# A nanobody against the archaeal toxin RelE

The binder covers a surface of RelE formed by its N-terminal strand and the helices that follow, where exposed hydrophobic side chains lie among charged ones. The target is an archaeal addiction module toxin, and the binder is a nanobody (VHH).

Target sequence: MYTDIYSEEITKKLAKLKKKDQKQYEKVLKKIDQILDNPQHRYKELHFIMKGVKRVHIGHFVLVFKINHINKIISFEDYDHHDNIYL

Starting binder: QVQLQESGGGSVQAGGSLKLSCAASGRDVSIDRMGWFRQAPGQDREFVATINTGGRTEYADSVKGRFTISRDNAKNTGYLQMNSLKPEDTAVYYCAASEGPVSFLNLASLYWGQGTQVTVSS

Backbone model:
Amino acid sequence: MYTDIYSEEITKKLAKLKKKDQKQYEKVLKKIDQILDNPQHRYKELHFIMKGVKRVHIGHFVLVFKINHINKIISFEDYDHHDNIYL
Amino acid sequence: QVQLQESGGGSVQAGGSLKLSCAASGRDVSIDRMGWFRQAPGQDREFVATINTGGRTEYADSVKGRFTISRDNAKNTGYLQMNSLKPEDTAVYYCAASEGPVSFLNLASLYWGQGTQVTVSS
Repeated sequence: MYTDIYSEEITKKLAKLKKKDQKQYEKVLKKIDQILDNPQHRYKELHFIMKGVKRVHIGHFVLVFKINHINKIISFEDYDHHDNIYL
Repeated sequence: QVQLQESGGGSVQAGGSLKLSCAASGRDVSIDRMGWFRQAPGQDREFVATINTGGRTEYADSVKGRFTISRDNAKNTGYLQMNSLKPEDTAVYYCAASEGPVSFLNLASLYWGQGTQVTVSS
């Protein structure tokens, strides 16, 4: 069982998303649940240089997270349009 | 602001059952995660169970297989079915909730009910 934690950054962005677009917000929550239920899945890294930082796409947006298998923690770090996430 | 009201507490003999309810109210209430904590006299508040809008549940090891958390999203109400109760389950049970994806490890970020007493006698 993995425990979820959330950065200040994603907390603010998801609070705004909930008010702006509830359907997309629900997709994000569903994806978070899927990641928590599948911690051993080989998720793609966000960037070659940023080892251990994982991402999944949700439409035109990207959910960024880290998995700590030792402590069984998944840290959700950011959610933003792909234009703002990839340098 | 979210207000939480627990109900269904009381006294029962060991081996008995109780069902707790937690109704959330307020302006434009949208609860993502609901859960239960409990506190026995002289002890810290302890996690019991949590459920999110999608139905994903987590339980403390001490209650797995005996307690079942559920919710009715349309009513903004959560439920805790407590079966096979033991004297060790005696505590004040608190409903907790969040409107965002907030870790239940961060107790200060949760909304809290006032608590309902559960007493299990041998």

All structures and binding effects here, however plausible, are computed rather than measured. Residues are numbered sequentially along each chain, not by an antibody scheme. Each candidate is built on the baseline, the best design so far.

## D32Q

Binder D32, in CDR1, forms a salt bridge with target K18 and hydrogen-bonds to and rests against target Y25. D32Q sharply lowers predicted affinity. The candidate has no reliable placement, perhaps because neutral glutamine cannot keep the salt bridge.

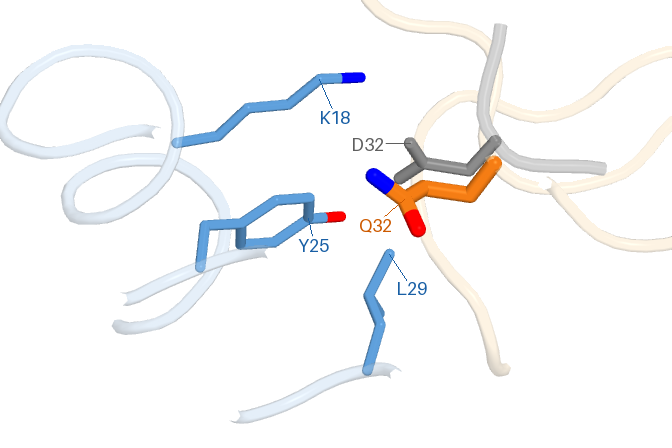
D32Q laid onto the earlier pose near target K18, Y25 and L29, with the old side chain gray, the new one orange and target residues blue. Here and below, any dashes link polar atoms that lie close in one sampled model; the text goes by what most predictions agree on, which may be fewer bonds.

## T53R and E58A

In CDR2, T53 grazes target L29 and E58 lies against target M1. Together, T53R and E58A badly hurt modelled binding. No dependable pose emerges, and neither change can be singled out.

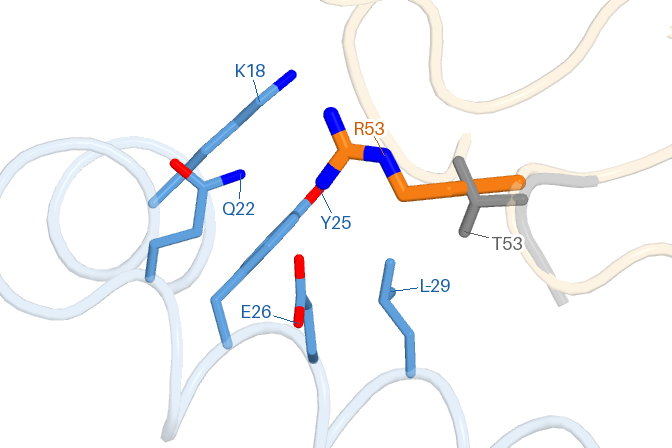
T53R near target K18, Q22, Y25, E26 and L29.

## I31L

CDR1 residue I31 makes no lasting target contact. In the I31L variant, predicted recognition is far poorer than at baseline. The pose is uncertain, and the contacts do not explain why.

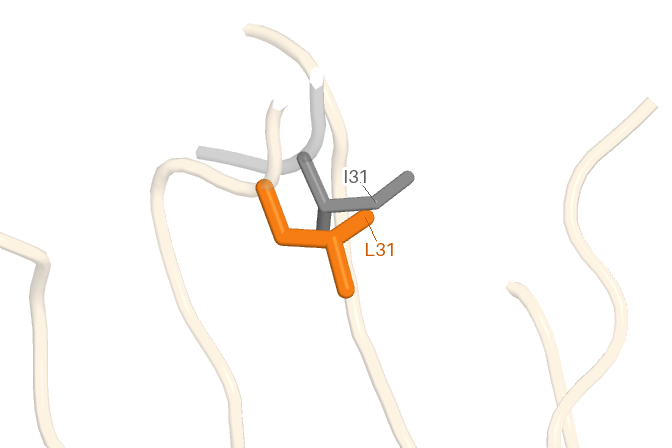
I31L, with no target residue close enough to draw.

## E58Y and G100P

Binder E58 leans on target M1, while G100 in CDR3 brushes target Y25. With E58Y and G100P, computed binding gets much worse. The complex is poorly defined. Proline may restrict the loop, but the tyrosine could equally be responsible.

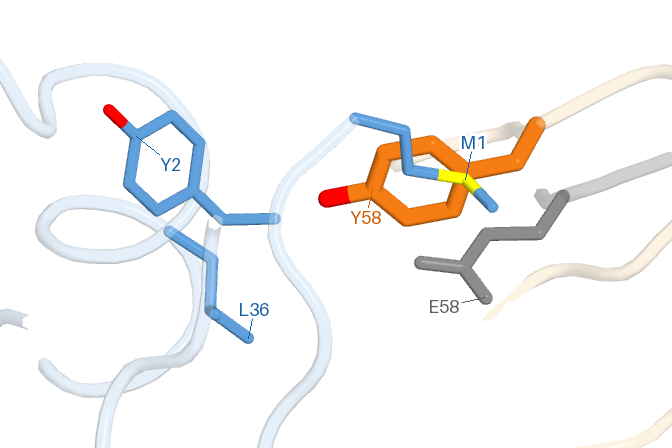
E58Y near target M1, Y2 and L36.

## R56K and E99D

CDR2 residue R56 lies across target D33 and L36 and forms a salt bridge with target D37. In CDR3, the E99 backbone hydrogen-bonds to target K18. Introducing R56K and E99D has essentially no effect on predicted binding.

The pose shifts, leaving both new residues with only glancing contacts. Binder R33 switches its salt bridge from target D4 to D33, and binder P101 trades contact with target Y25 for a backbone hydrogen bond to Y6. Binder N52 loses its hydrogen bond to target D33, and binder E58 approaches the like-charged target D37. Gains and losses may cancel, and the baseline stands.

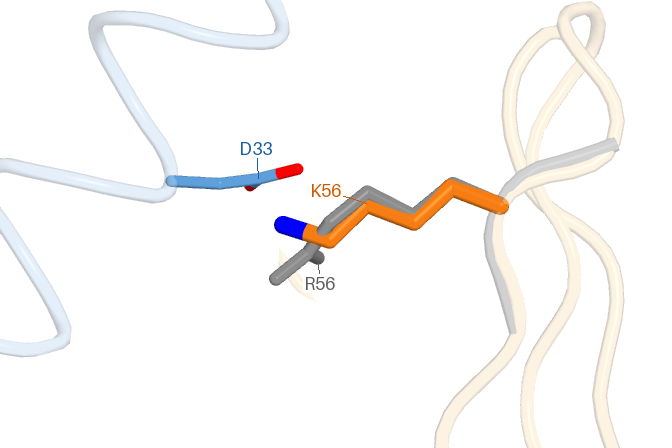
R56K beside target D33, with the old binder laid onto the new pose.

## R56K

Here only R56 changes, the binder residue spanning target D33, L36 and D37. R56K greatly lowers predicted affinity, and the binder finds no convincing position. Lysine keeps the charge but lacks arginine's reach and flat guanidinium group. That may matter in the original pose, since lysine is tolerated in the shifted one with E99D.

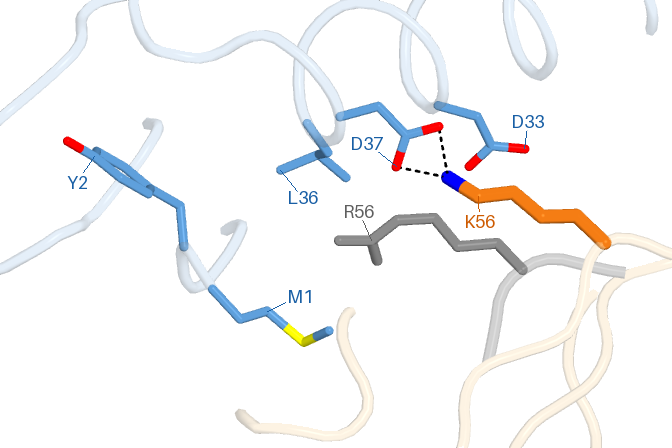
R56K near target M1, Y2, D33, L36 and D37.

## S30F and D32G

Binder S30 hydrogen-bonds to target K18 through backbone and side chain, while binder D32 engages target K18 and Y25. The combination of S30F and D32G severely hurts modelled binding. No trustworthy pose results, possibly because both polar side chains serving the lysine disappear.

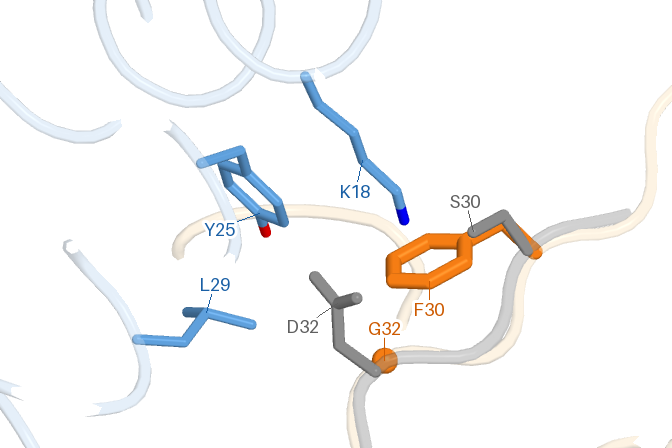
S30F and D32G laid onto the earlier pose, near target K18, Y25 and L29.

## F104W

CDR3 residue F104 has no persistent target contact. In the F104W variant, predicted recognition is greatly improved. Tryptophan also makes no lasting contact, and binder S103 loses its hydrogen bond to the target D4 backbone, so the contacts do not explain the gain. The larger ring might support the loop from within the nanobody. F104W joins the baseline.

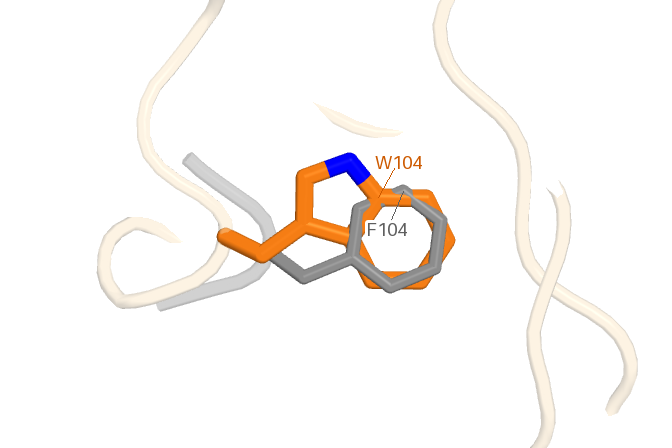
F104W, with no target residue near enough to show.

## I31L and G100I

Binder I31 has no regular partner, and binder G100 only skims target Y25. With I31L and G100I, computed binding gets better.

L31 now nestles against target Q22, Y25 and E26, and I100 covers target T11 and A15. Binder T53 settles onto target L29. Target K18 loses its bonds to binder S30 and D32 but gains a salt bridge with binder E99, although the positive binder R27 also comes close. Added hydrophobic contact plausibly outweighs the polar losses. I31L alone fared badly before F104W, so its value appears to depend on context. Both changes are carried forward.

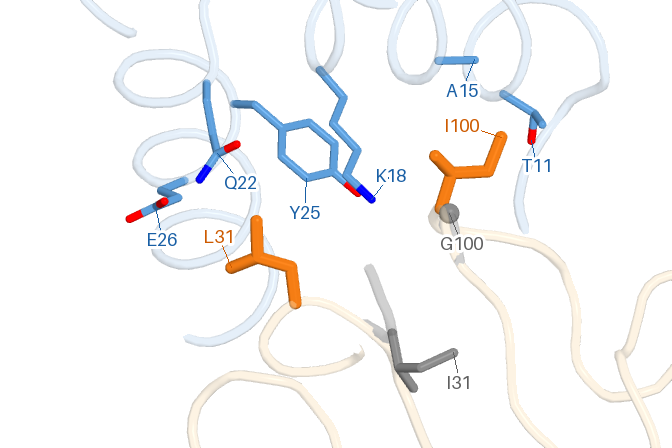
G100I and I31L among target T11, A15, K18, Q22, Y25 and E26.

## L31Y

Binder L31 sits against target Q22, Y25 and E26. Introducing L31Y strongly impairs predicted binding. The placement becomes unreliable, suggesting that an aromatic ring fits poorly on this patch of helix.

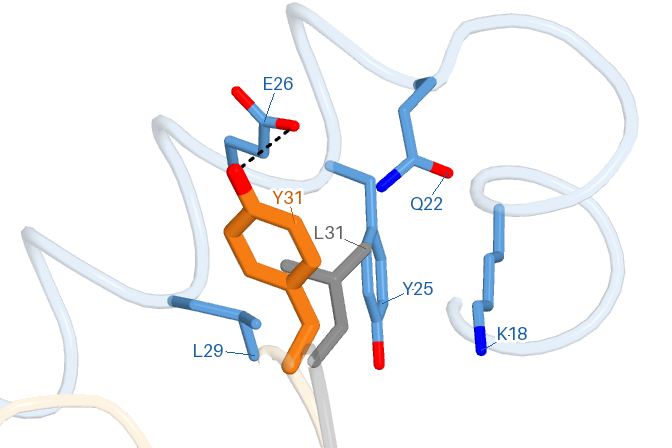
L31Y near target K18, Q22, Y25, E26 and L29.

## L31F and L105P

Binder L31 occupies that same patch, and L105 in CDR3 lightly touches target I5. L31F with L105P lowers predicted affinity by a wide margin.

Neither new residue holds a target contact. Binder S30 and E99 regain hydrogen bonds to target K18, but binder T53 leaves target L29 and binder E58 leaves target M1. The result is consistent with a poor aromatic fit at 31, though proline may also distort CDR3.

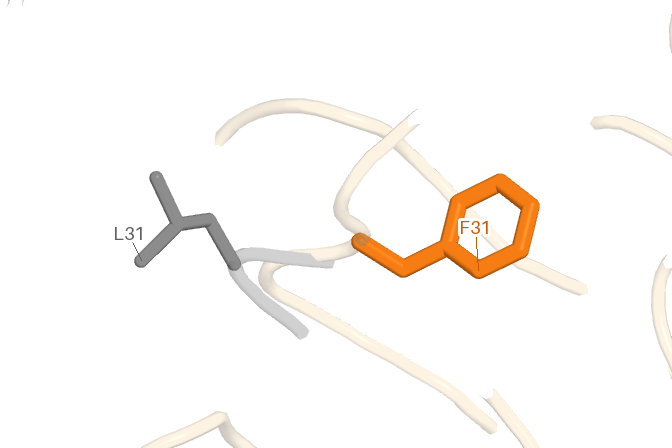
L31F, with the old binder laid onto the new pose and no target residue close enough to draw.

## N52S

CDR2 residue N52 hydrogen-bonds to target D33. N52S helps modelled binding. Serine keeps that bond, so the contacts offer no clear explanation, although a shorter, less flexible donor may make it at lower cost. N52S enters the baseline.

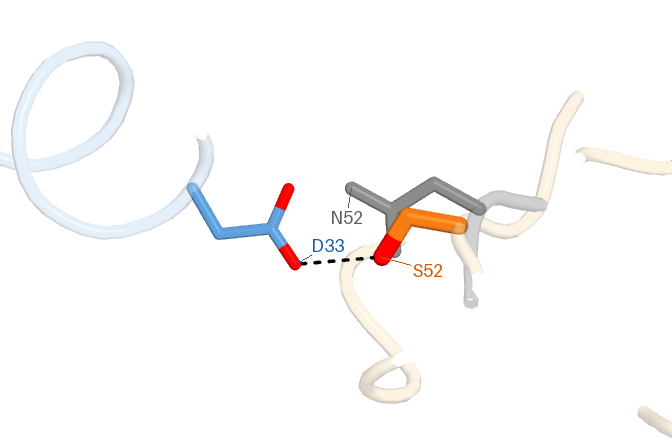
N52S beside target D33.

## R33Y and I100F

Binder R33, in CDR1, forms a salt bridge with target D4, and binder I100 rests on target T11 and A15. In the variant with R33Y and I100F, predicted recognition is far poorer. The pose is unresolved, and either the lost charge or the larger ring at 100 could be the cause.

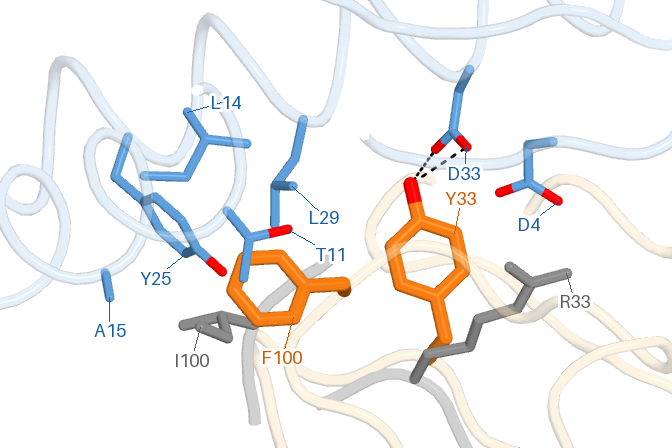
I100F and R33Y near target D4, T11, L14, A15, Y25, L29 and D33.

## E58Y

Binder E58 still lies against target M1. With E58Y alone, computed binding gets much worse. Tyrosine keeps that contact, and binder R56 gains a hydrogen bond to the target Y2 backbone, so the contacts do not account for the drop. Glutamate's charge may matter, since every candidate that removes it fares badly.

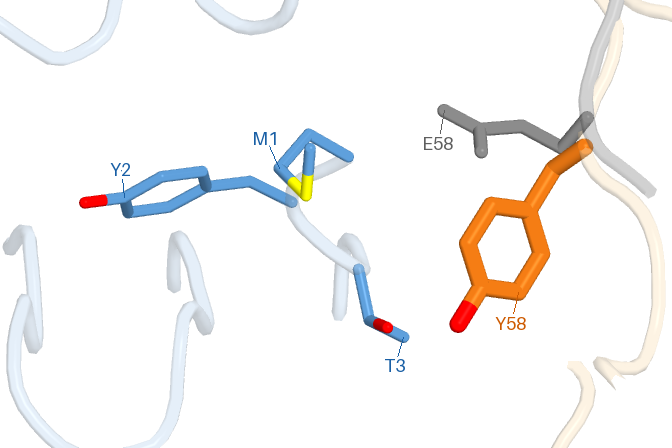
E58Y near target M1, Y2 and T3.

## G54A and L105F

G54 in CDR2 grazes target D33, and binder L105 now rests on target T3. Introducing G54A and L105F greatly impairs predicted binding. A54 remains peripheral and F105 only brushes target T3, although binder E99 gains a backbone hydrogen bond to target K18. Looser packing on the strand or lost glycine flexibility could be responsible.

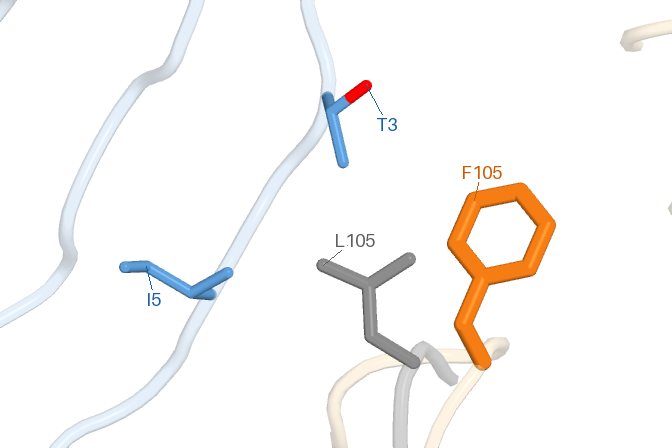
L105F near target T3 and I5.

## R56L and I100L

Binder R56 spans target D33, L36 and D37, while binder I100 covers target T11 and A15. R56L with I100L steeply lowers predicted affinity.

L56 lies against target D33 and D37 with no charge to pair with them, and L100 merely skims target Y25. Binder P101 loses target Y25 and L29, and the binder E99 backbone loses a hydrogen bond to Y25. Both loops seem to suffer, but their shares cannot be separated.

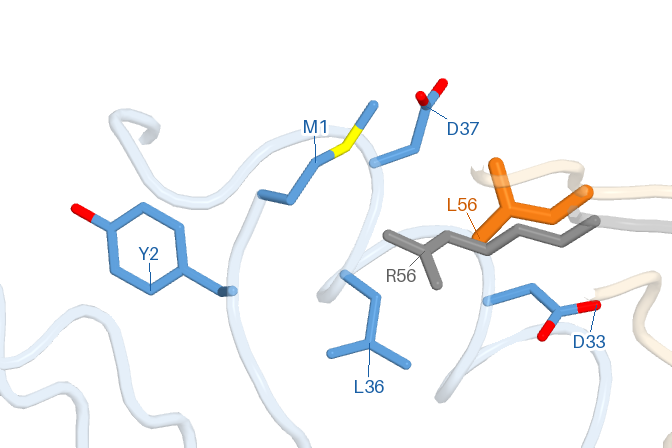
R56L near target M1, Y2, D33, L36 and D37.

## P101V

CDR3 residue P101 nests among target Y6, L14, Y25 and L29, and its backbone hydrogen-bonds to target T11. P101V badly hurts modelled binding.

Valine retains only target Y6 and L29. Binder I100 loses target T11 and binder E99 loses its bond to target Y25, though binder D32 regains its salt bridge with target K18. Proline's ring probably both fills this hollow and positions its neighbours.

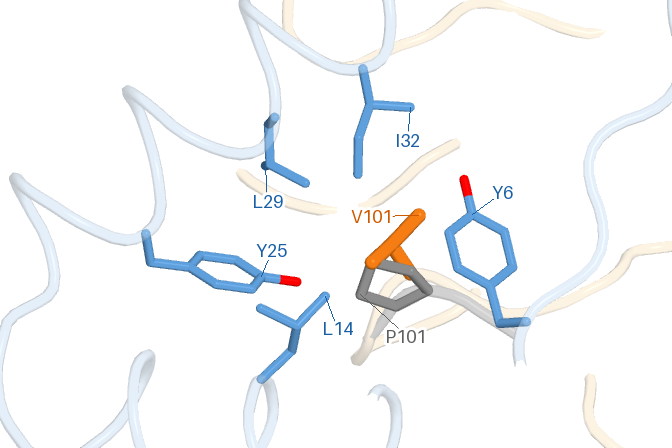
P101V among target Y6, L14, Y25, L29 and I32.

## The resulting design

The best design is the N52S candidate, which also carries I31L, G100I and F104W. It has a confidently modelled interface and is predicted to bind far better than the starting nanobody.

Final binder: QVQLQESGGGSVQAGGSLKLSCAASGRDVSLDRMGWFRQAPGQDREFVATISTGGRTEYADSVKGRFTISRDNAKNTGYLQMNSLKPEDTAVYYCAASEIPVSWLNLASLYWGQGTQVTVSS

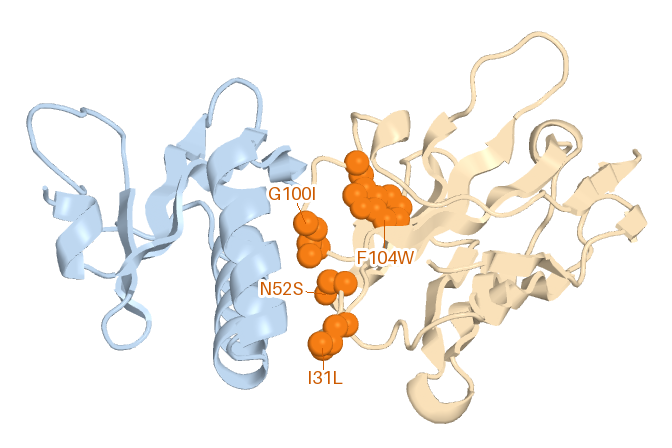
The final complex, with the target pale blue, the binder pale orange and side chains that differ from the start as orange spheres.

## What this target wants from a binder

The predictions favor a compact hydrophobic centre. Binder P101 fills the hollow formed by target Y6, L14, Y25 and L29. Binder L31 and I100, gained as a pair, cover the helical surface on either side of target K18, while binder S103 and L105 lie along the strand at target I5 and T3. Tryptophan is favored at binder position 104 despite making no steady contact.

Around this centre, the predictions favor complementary polar groups: binder R33 for target D4, binder R56 for target D37, binder E99 for target K18, and a small donor at binder position 52 for target D33. Glutamate is preferred at binder position 58, beside target M1.

They disfavor aromatic rings at binder positions 31 and 58, valine at 101 and lysine alone at 56. Aromatics at 100 and 105 also look unpromising, though they appear only in paired changes. Even conservative changes can depend on their surroundings, so each is best judged in the design that will carry it.